# Fitting an antibody to a DsrE/DsrF-like protein

How can a binder grip a surface where glutamates and lysines mingle with hydrophobic side chains and exposed backbone? Each polar group it buries gives up water and needs a new partner. This is the problem facing an antibody Fv directed at a DsrE/DsrF-like family protein from Bacteroidota.

Target: MKTILSTLILSFVLMSANAQKSASSMATKNENPAAYNYVVMTKKVDQLYPILLAAAHLAKEDKKQFGQFEVIICGKDIGEMTDEQKMEKHLKEAEMLGVNILACGFSLKKFDVNPEKIPGNVKIVENGILHNMELQKKGYLSLEL

Starting design: VH: QVQLQESGPGLVKPSETLSLTCTVSGFPVGYNHLHWVRQAPGKGLEWLGVIRNNGTTTYNTPFTSRLTISVDTSKNQFSLKLSSVTAADTAVYYCARKYLPTLQHWGQGTLVTVSS VL: EIVLTQSPDFQSVTPKEKVTITCRASQSVGTDLHWYQQKPDQSPKLLIKHASTLMSGIPSRFSGSGSGTDFTLTINSLEAEDAATYYCQQNYSSLWTFGQGTKLEIK

This is the structural model for those sequences.
Amino acid sequence: MKTILSTLILSFVLMSANAQKSASSMATKNENPAAYNYVVMTKKVDQLYPILLAAAHLAKEDKKQFGQFEVIICGKDIGEMTDEQKMEKHLKEAEMLGVNILACGFSLKKFDVNPEKIPGNVKIVENGILHNMELQKKGYLSLEL
Amino acid sequence: QVQLQESGPGLVKPSETLSLTCTVSGFPVGYNHLHWVRQAPGKGLEWLGVIRNNGTTTYNTPFTSRLTISVDTSKNQFSLKLSSVTAADTAVYYCARKYLPTLQHWGQGTLVTVSS
Amino acid sequence: EIVLTQSPDFQSVTPKEKVTITCRASQSVGTDLHWYQQKPDQSPKLLIKHASTLMSGIPSRFSGSGSGTDFTLTINSLEAEDAATYYCQQNYSSLWTFGQGTKLEIK
Repeated sequence: MKTILSTLILSFVLMSANAQKSASSMATKNENPAAYNYVVMTKKVDQLYPILLAAAHLAKEDKKQFGQFEVIICGKDIGEMTDEQKMEKHLKEAEMLGVNILACGFSLKKFDVNPEKIPGNVKIVENGILHNMELQKKGYLSLEL
Repeated sequence: QVQLQESGPGLVKPSETLSLTCTVSGFPVGYNHLHWVRQAPGKGLEWLGVIRNNGTTTYNTPFTSRLTISVDTSKNQFSLKLSSVTAADTAVYYCARKYLPTLQHWGQGTLVTVSS
Repeated sequence: EIVLTQSPDFQSVTPKEKVTITCRASQSVGTDLHWYQQKPDQSPKLLIKHASTLMSGIPSRFSGSGSGTDFTLTINSLEAEDAATYYCQQNYSSLWTFGQGTKLEIK
């Protein structure tokens, strides 16, 4: 919806009015413009710090338009996510910001990481690459580090 | 602010299905591990099971044939169904969220009585 | 199944006394042993995680120790508000279990 919404926003500007929304106020209200949704993929758990700094800035800048922000962690260092001392501050900051942190299930299996040791508010997706691509099809602004 | 709240019928007849819903705010159910725990009157805590944020479940051994835990992400709720109940299933039922490293956020609990 | 056995089941205690509650696991749980406090008509509250780490906001009179199979919760100077039932809990296994509970009452 986000990349597609950028196209729709451009179309909206060209037409200048809500006239094409004839079925009453299903029309876009200014207070509910298209949201910006983000996905960041990384192979390094330590990058959560700068990613969450960016999310904090975007949340302040986007205001009502700040949508979903997902961080996908894959790769050989994924076992670092079982270190609760390392993860606790990141998870608290992510929760305050509404950022969702995800772990790639294939990486957990490949590197023999017990999924029960992953923090309970980290979502496990089977294939982090596929999940990222599916979010991009929904218009998420994507960055891979 | 994290909040969990159990709801459902307080009285269930023997042999029927006990059904409870936990309504959640402050976090998305689909990104969390969500547990049910019960406590019979005057007794200790009994872990029933978990639904994980990847949809998989683990149920405590005595309940594997009777228990279903499920999630409704559109309502930000998760639920418990326990079939074929008896008086032994009379308890306060708690929903809870695993944070770090265990159950830090709990609902207030709801009493379910199984009686004719 | 990992069985957790607490001792004692019940203890009547004078304020200011030291209280010790034990939890014995039927097999090693490493440090994946946690302690909860439950006051009457309330939900359980996590006191101690990973055998010995005090949760934020919990008074320093509470402490925990142990690893493997033998664990201890200590209240160094009991206060009236500490009257509650205390549970140990393990999540070393995917099948979580609680101890049977230890009820503390004030004399």

All structures and outcomes here are computed, not measured. Numbering runs sequentially along each chain, without an antibody scheme. Each design changes the current lead, initially the starting design.

## Design 1

How does glutamine in place of heavy-chain Tyr99 affect complex formation?

Prediction: Disfavoured. The tyrosine, in CDR-H3, rests against target Asn121, while the glutamine variant has no reliable pose. A flexible amide may be a poor substitute for a flat ring.

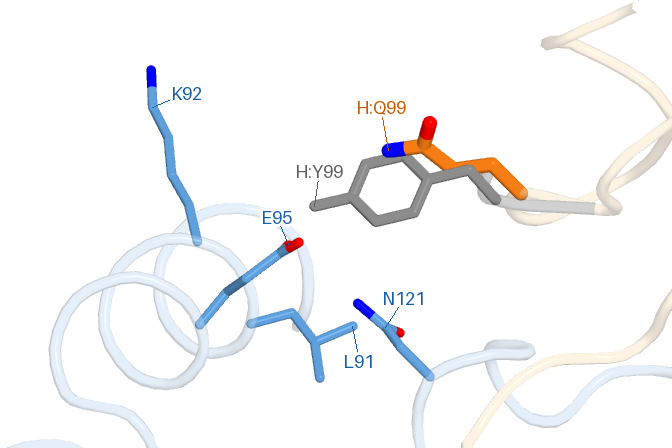
Heavy-chain Tyr99 (gray) and its glutamine replacement (orange), with target Leu91, Lys92, Glu95 and Asn121 (blue). Here and below, any dashes link polar atoms that lie close in one sampled model; a bond that most other predictions lack is treated as absent in the text.

## Design 2

With lysine in place of heavy-chain Arg97, is binding tighter, looser or the same?

Prediction: Looser. This CDR-H3 arginine forms a salt bridge with target Glu95. Lysine keeps the charge but leaves the pose uncertain, suggesting that arginine's reach or forked tip matters.

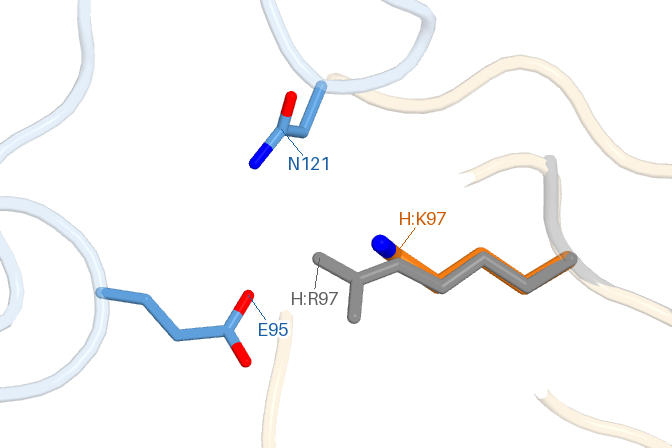
Lysine in place of heavy-chain Arg97, overlaid on the earlier pose, with target Glu95 and Asn121.

## Design 3

Up, down or flat: where does aspartate in place of heavy-chain Asn53 send binding?

Prediction: Down. From CDR-H2, Asn53 hydrogen-bonds to the backbone of target Gly120, Val122 and Ile124 and leans on Lys123. The variant cannot be placed confidently, perhaps because aspartate cannot donate hydrogen bonds to backbone carbonyls.

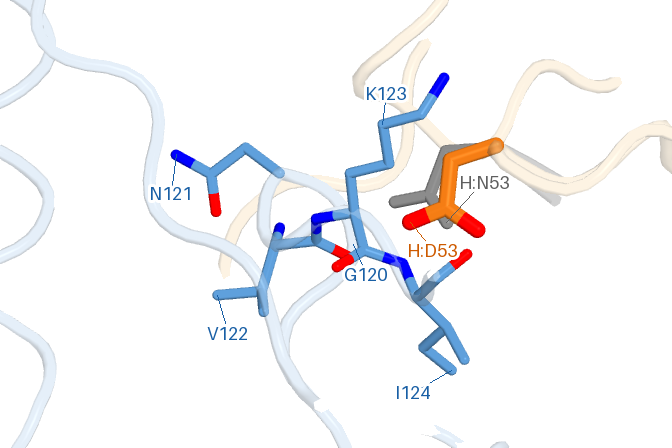
Aspartate in place of heavy-chain Asn53, overlaid on the earlier pose, with target Gly120 through Ile124.

## Design 4

Does histidine in place of heavy-chain Arg97 make a stronger, weaker or unchanged binder?

Prediction: Weaker. Arginine pairs with target Glu95, whereas histidine yields no dependable pose. Shorter and mostly neutral, it probably cannot maintain that salt bridge.

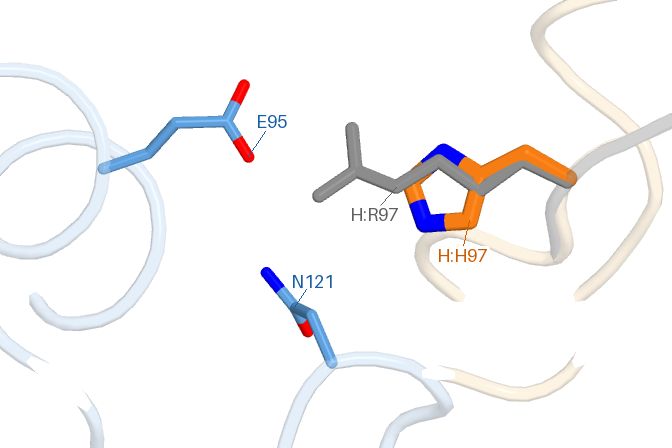
Histidine in place of heavy-chain Arg97, overlaid on the earlier pose, with target Glu95 and Asn121.

## Design 5

What does leucine in place of heavy-chain Asn53 do to complex formation?

Prediction: It is disfavoured. Leucine is near asparagine in size, but its side chain cannot hydrogen-bond to the target backbone. That is the likely cost, though the variant's pose is unresolved.

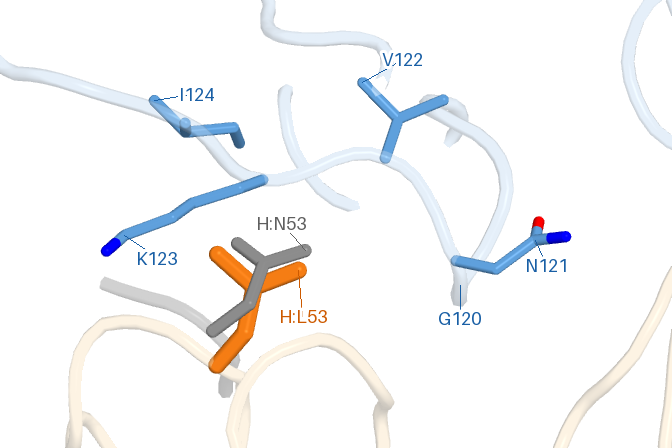
Leucine in place of heavy-chain Asn53, with target Gly120 through Ile124.

## Design 6

What is the verdict on aspartate in place of heavy-chain Asn54: tighter, looser or the same?

Prediction: Tighter, and this becomes the current lead. Both side chains at this CDR-H2 position only graze target Ile124, so the contacts do not explain the gain.

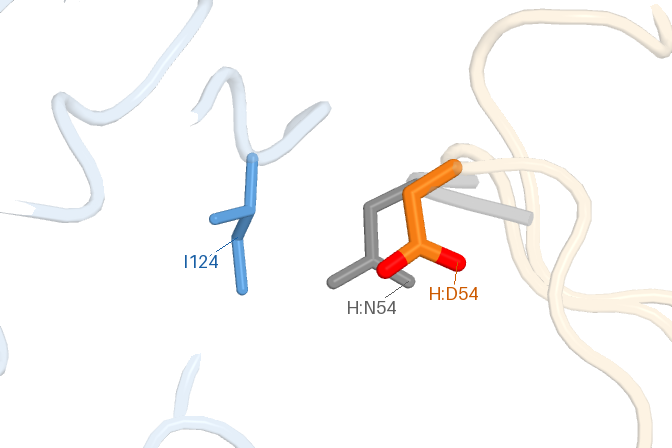
Aspartate in place of heavy-chain Asn54, with target Ile124.

## Design 7

Is binding up, down or flat with leucine in place of heavy-chain Tyr31?

Prediction: Sharply down. This CDR-H1 tyrosine hydrogen-bonds to target Glu70 and lies against Asn100, Leu102 and Lys123. Leucine gives no trustworthy pose, plausibly because it lacks both the hydroxyl and the broad ring.

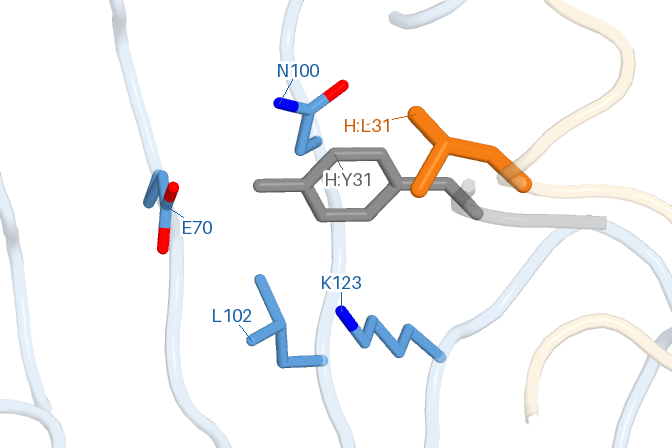
Leucine in place of heavy-chain Tyr31, with target Glu70, Asn100, Leu102 and Lys123.

## Design 8

Which bin fits arginine in place of heavy-chain Pro28: stronger, weaker or no change?

Prediction: Weaker. Proline brushes target Asn100, and arginine merely brushes Gln68. Heavy-chain Gly30 also loses its backbone hydrogen bond to target Lys123, so proline may help shape CDR-H1.

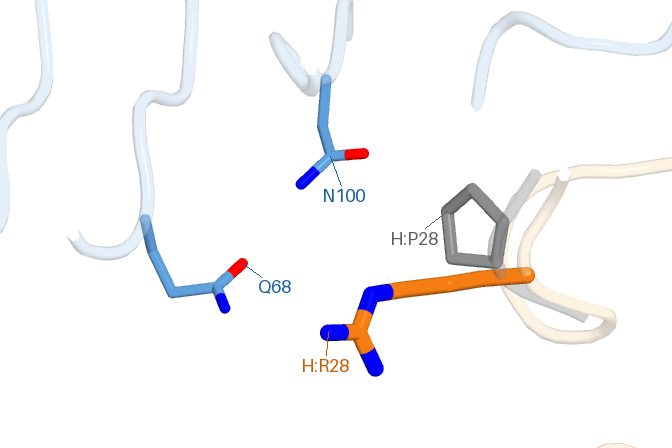
Arginine in place of heavy-chain Pro28, with target Gln68 and Asn100.

## Design 9

How does complex formation respond to phenylalanine in place of heavy-chain Tyr99?

Prediction: It is essentially unaffected, and the current lead keeps tyrosine. Phenylalanine still meets target Asn121 and adds Leu91 and Lys92. Heavy-chain Leu100 picks up target Met87, while heavy-chain Gly30 loses its bond to target Lys123. Given the glutamine result, the ring seems more important than the hydroxyl.

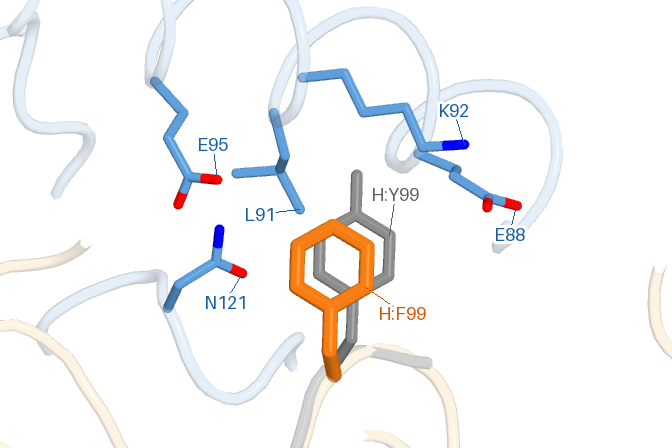
Phenylalanine in place of heavy-chain Tyr99, with target Glu88, Leu91, Lys92, Glu95 and Asn121.

## Design 10

Does threonine in place of heavy-chain Asn53 leave binding tighter, looser or the same?

Prediction: About the same, so asparagine stays. In the current lead it hydrogen-bonds to the backbone of target Val122 and Ile124. Threonine retains the Ile124 bond and the packing against Lys123, though the pose shifts and heavy-chain Gly30 loses its hydrogen bond. Unlike aspartate and leucine, threonine has a side-chain donor, which may be why it is tolerated.

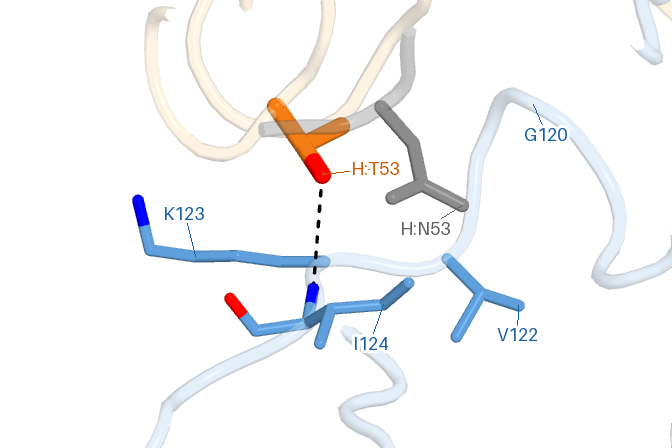
Threonine in place of heavy-chain Asn53, with target Gly120, Val122, Lys123 and Ile124.

## Design 11

Up, down or flat: how does aspartate in place of heavy-chain His33 move binding?

Prediction: Far up, and Asp33 joins Asp54 in the current lead. Old and new CDR-H1 residues both sit against target Gly120 and share a backbone-to-backbone hydrogen bond with it. These unchanged contacts leave the gain unexplained.

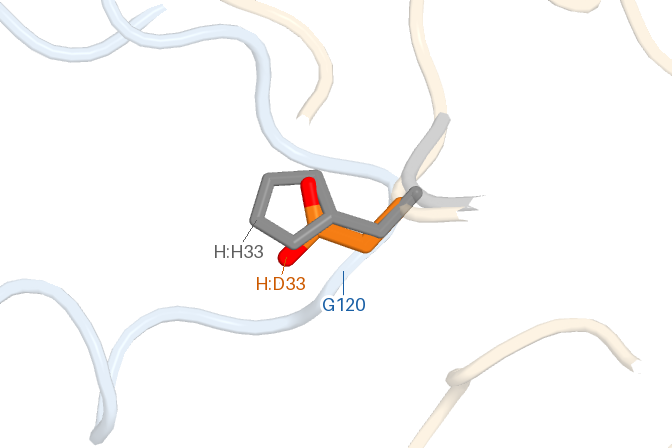
Aspartate in place of heavy-chain His33, with target Gly120.

## Design 12

Is the binder stronger, weaker or unchanged with leucine in place of heavy-chain Lys98?

Prediction: Much weaker. This CDR-H3 lysine lies against target Gly120 and hydrogen-bonds to the backbone of Glu116 and Ile118. No convincing pose emerges with leucine, probably because it has no amine to offer those carbonyls.

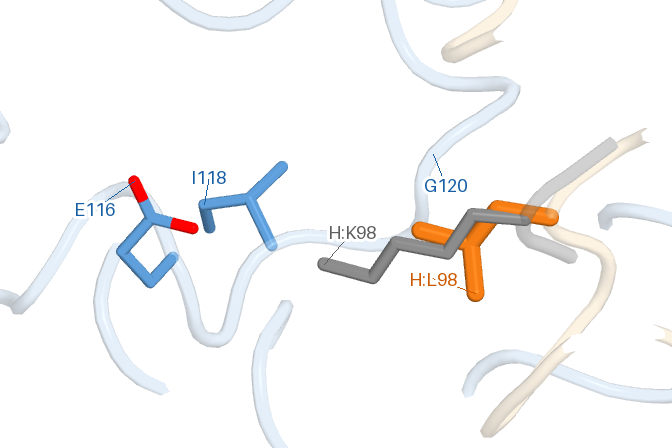
Leucine in place of heavy-chain Lys98, with target Glu116, Ile118 and Gly120.

## Design 13

With both new aspartates present, how does lysine in place of heavy-chain Arg97 affect complex formation?

Prediction: Strongly disfavoured. Arginine still bridges to target Glu95, and lysine again leaves the pose in doubt. Positive charge alone appears insufficient in either background.

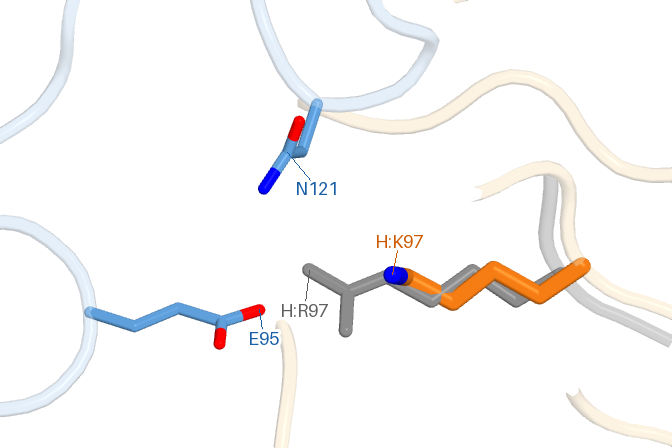
Lysine in place of heavy-chain Arg97, with target Glu95 and Asn121.

## Design 14

Tighter, looser or the same: what follows from glycine in place of heavy-chain Tyr99?

Prediction: Looser. Here tyrosine contacts target Asn121 and makes a backbone-to-backbone hydrogen bond with Gly120. Glycine only skims target Pro119 and Gly120. Removing the ring presumably costs packing and may slacken the loop.

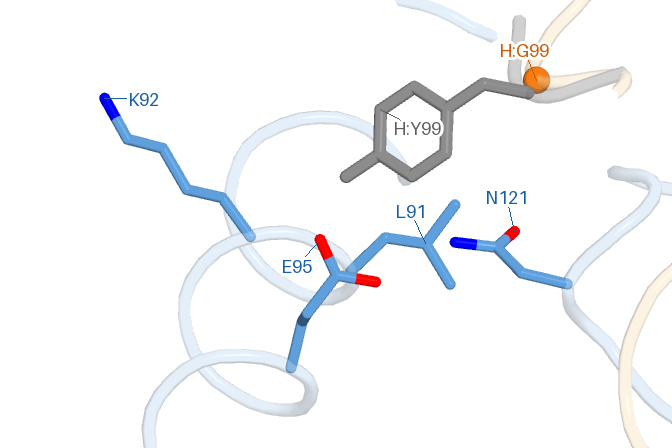
Glycine in place of heavy-chain Tyr99, with target Leu91, Lys92, Glu95 and Asn121.

## Design 15

Is binding up, down or flat with serine in place of heavy-chain Pro101?

Prediction: Far up, and the current lead takes Ser101. Proline simply rests on target Glu84, whereas serine hydrogen-bonds to it. The backbone bond with target Gly120 passes from heavy-chain Tyr99 to Leu100, which also gains a backbone bond to target Asn121 but leaves Leu91. Light-chain Lys49 gains a salt bridge with target Glu88. Both the hydroxyl and a CDR-H3 freed from proline's constraint may contribute.

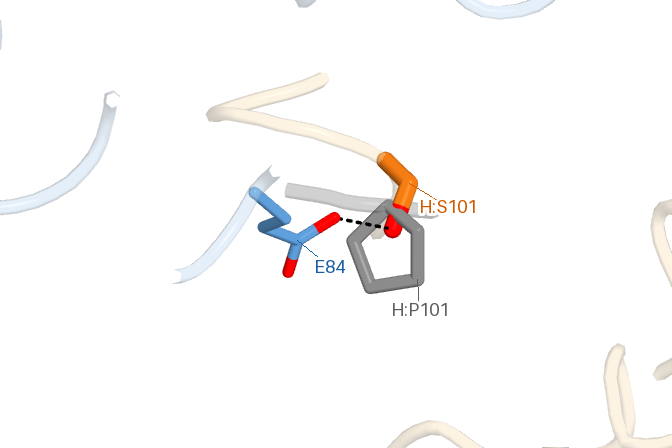
Serine in place of heavy-chain Pro101, with target Glu84.

## Design 16

Where does tryptophan in place of heavy-chain Gly30 belong: stronger, weaker or no change?

Prediction: Weaker. Tryptophan preserves the backbone hydrogen bond to target Lys123 and adds packing against it, so the contacts do not account for the loss. CDR-H1 may prefer a conformation that glycine adopts more easily.

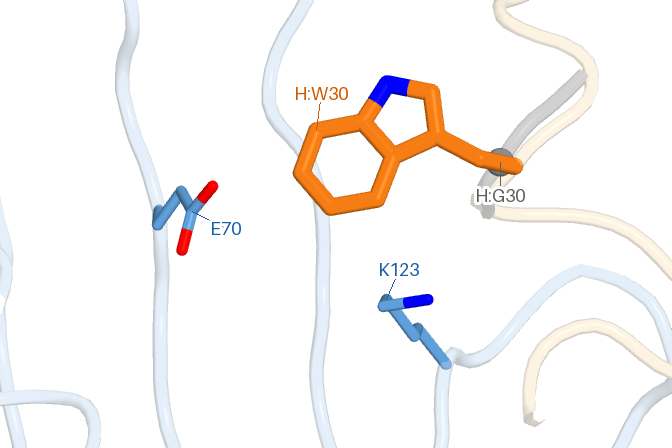
Tryptophan in place of heavy-chain Gly30, with target Glu70 and Lys123.

## What this target wants

Design 15 is the best overall. It carries heavy-chain Asp33, Asp54 and Ser101, has a confidently modelled interface, and is predicted to bind far better than the start.

Final design: VH: QVQLQESGPGLVKPSETLSLTCTVSGFPVGYNDLHWVRQAPGKGLEWLGVIRNDGTTTYNTPFTSRLTISVDTSKNQFSLKLSSVTAADTAVYYCARKYLSTLQHWGQGTLVTVSS VL: EIVLTQSPDFQSVTPKEKVTITCRASQSVGTDLHWYQQKPDQSPKLLIKHASTLMSGIPSRFSGSGSGTDFTLTINSLEAEDAATYYCQQNYSSLWTFGQGTKLEIK

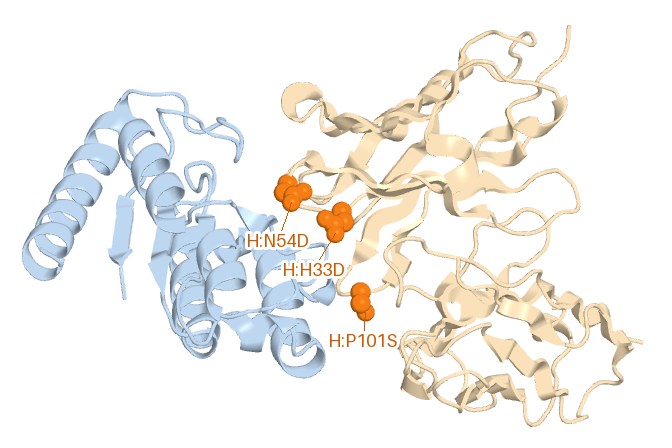
The final complex, with the target pale blue, the binder pale orange and side chains that differ from the start as orange spheres.

The predictions favour hydrogen bonds to the target backbone between Glu116 and Ile124, flanked by partners for charged side chains. On the heavy chain, that means lysine at 98 and a small neutral donor, asparagine or threonine, at 53. Tyr31 serves target Glu70, Arg97 serves Glu95, and Ser101 serves Glu84. Heavy-chain position 99 prefers an aromatic ring, while aspartates at 33 and 54 help for unclear reasons.

Heavy-chain Leu100 supplies packing and backbone bonds, and heavy-chain Arg52 pairs with target Glu116. Light-chain Asp32 pairs with target Lys117, and light-chain Lys49 and His50 engage the acidic patch around target Glu84. These positions remain untested.

The predictions argue against replacing heavy-chain Tyr31, Asn53 or Lys98 with leucine, putting aspartate at 53, exchanging Arg97 for another base, removing the ring at 99, or placing arginine at 28 or tryptophan at 30.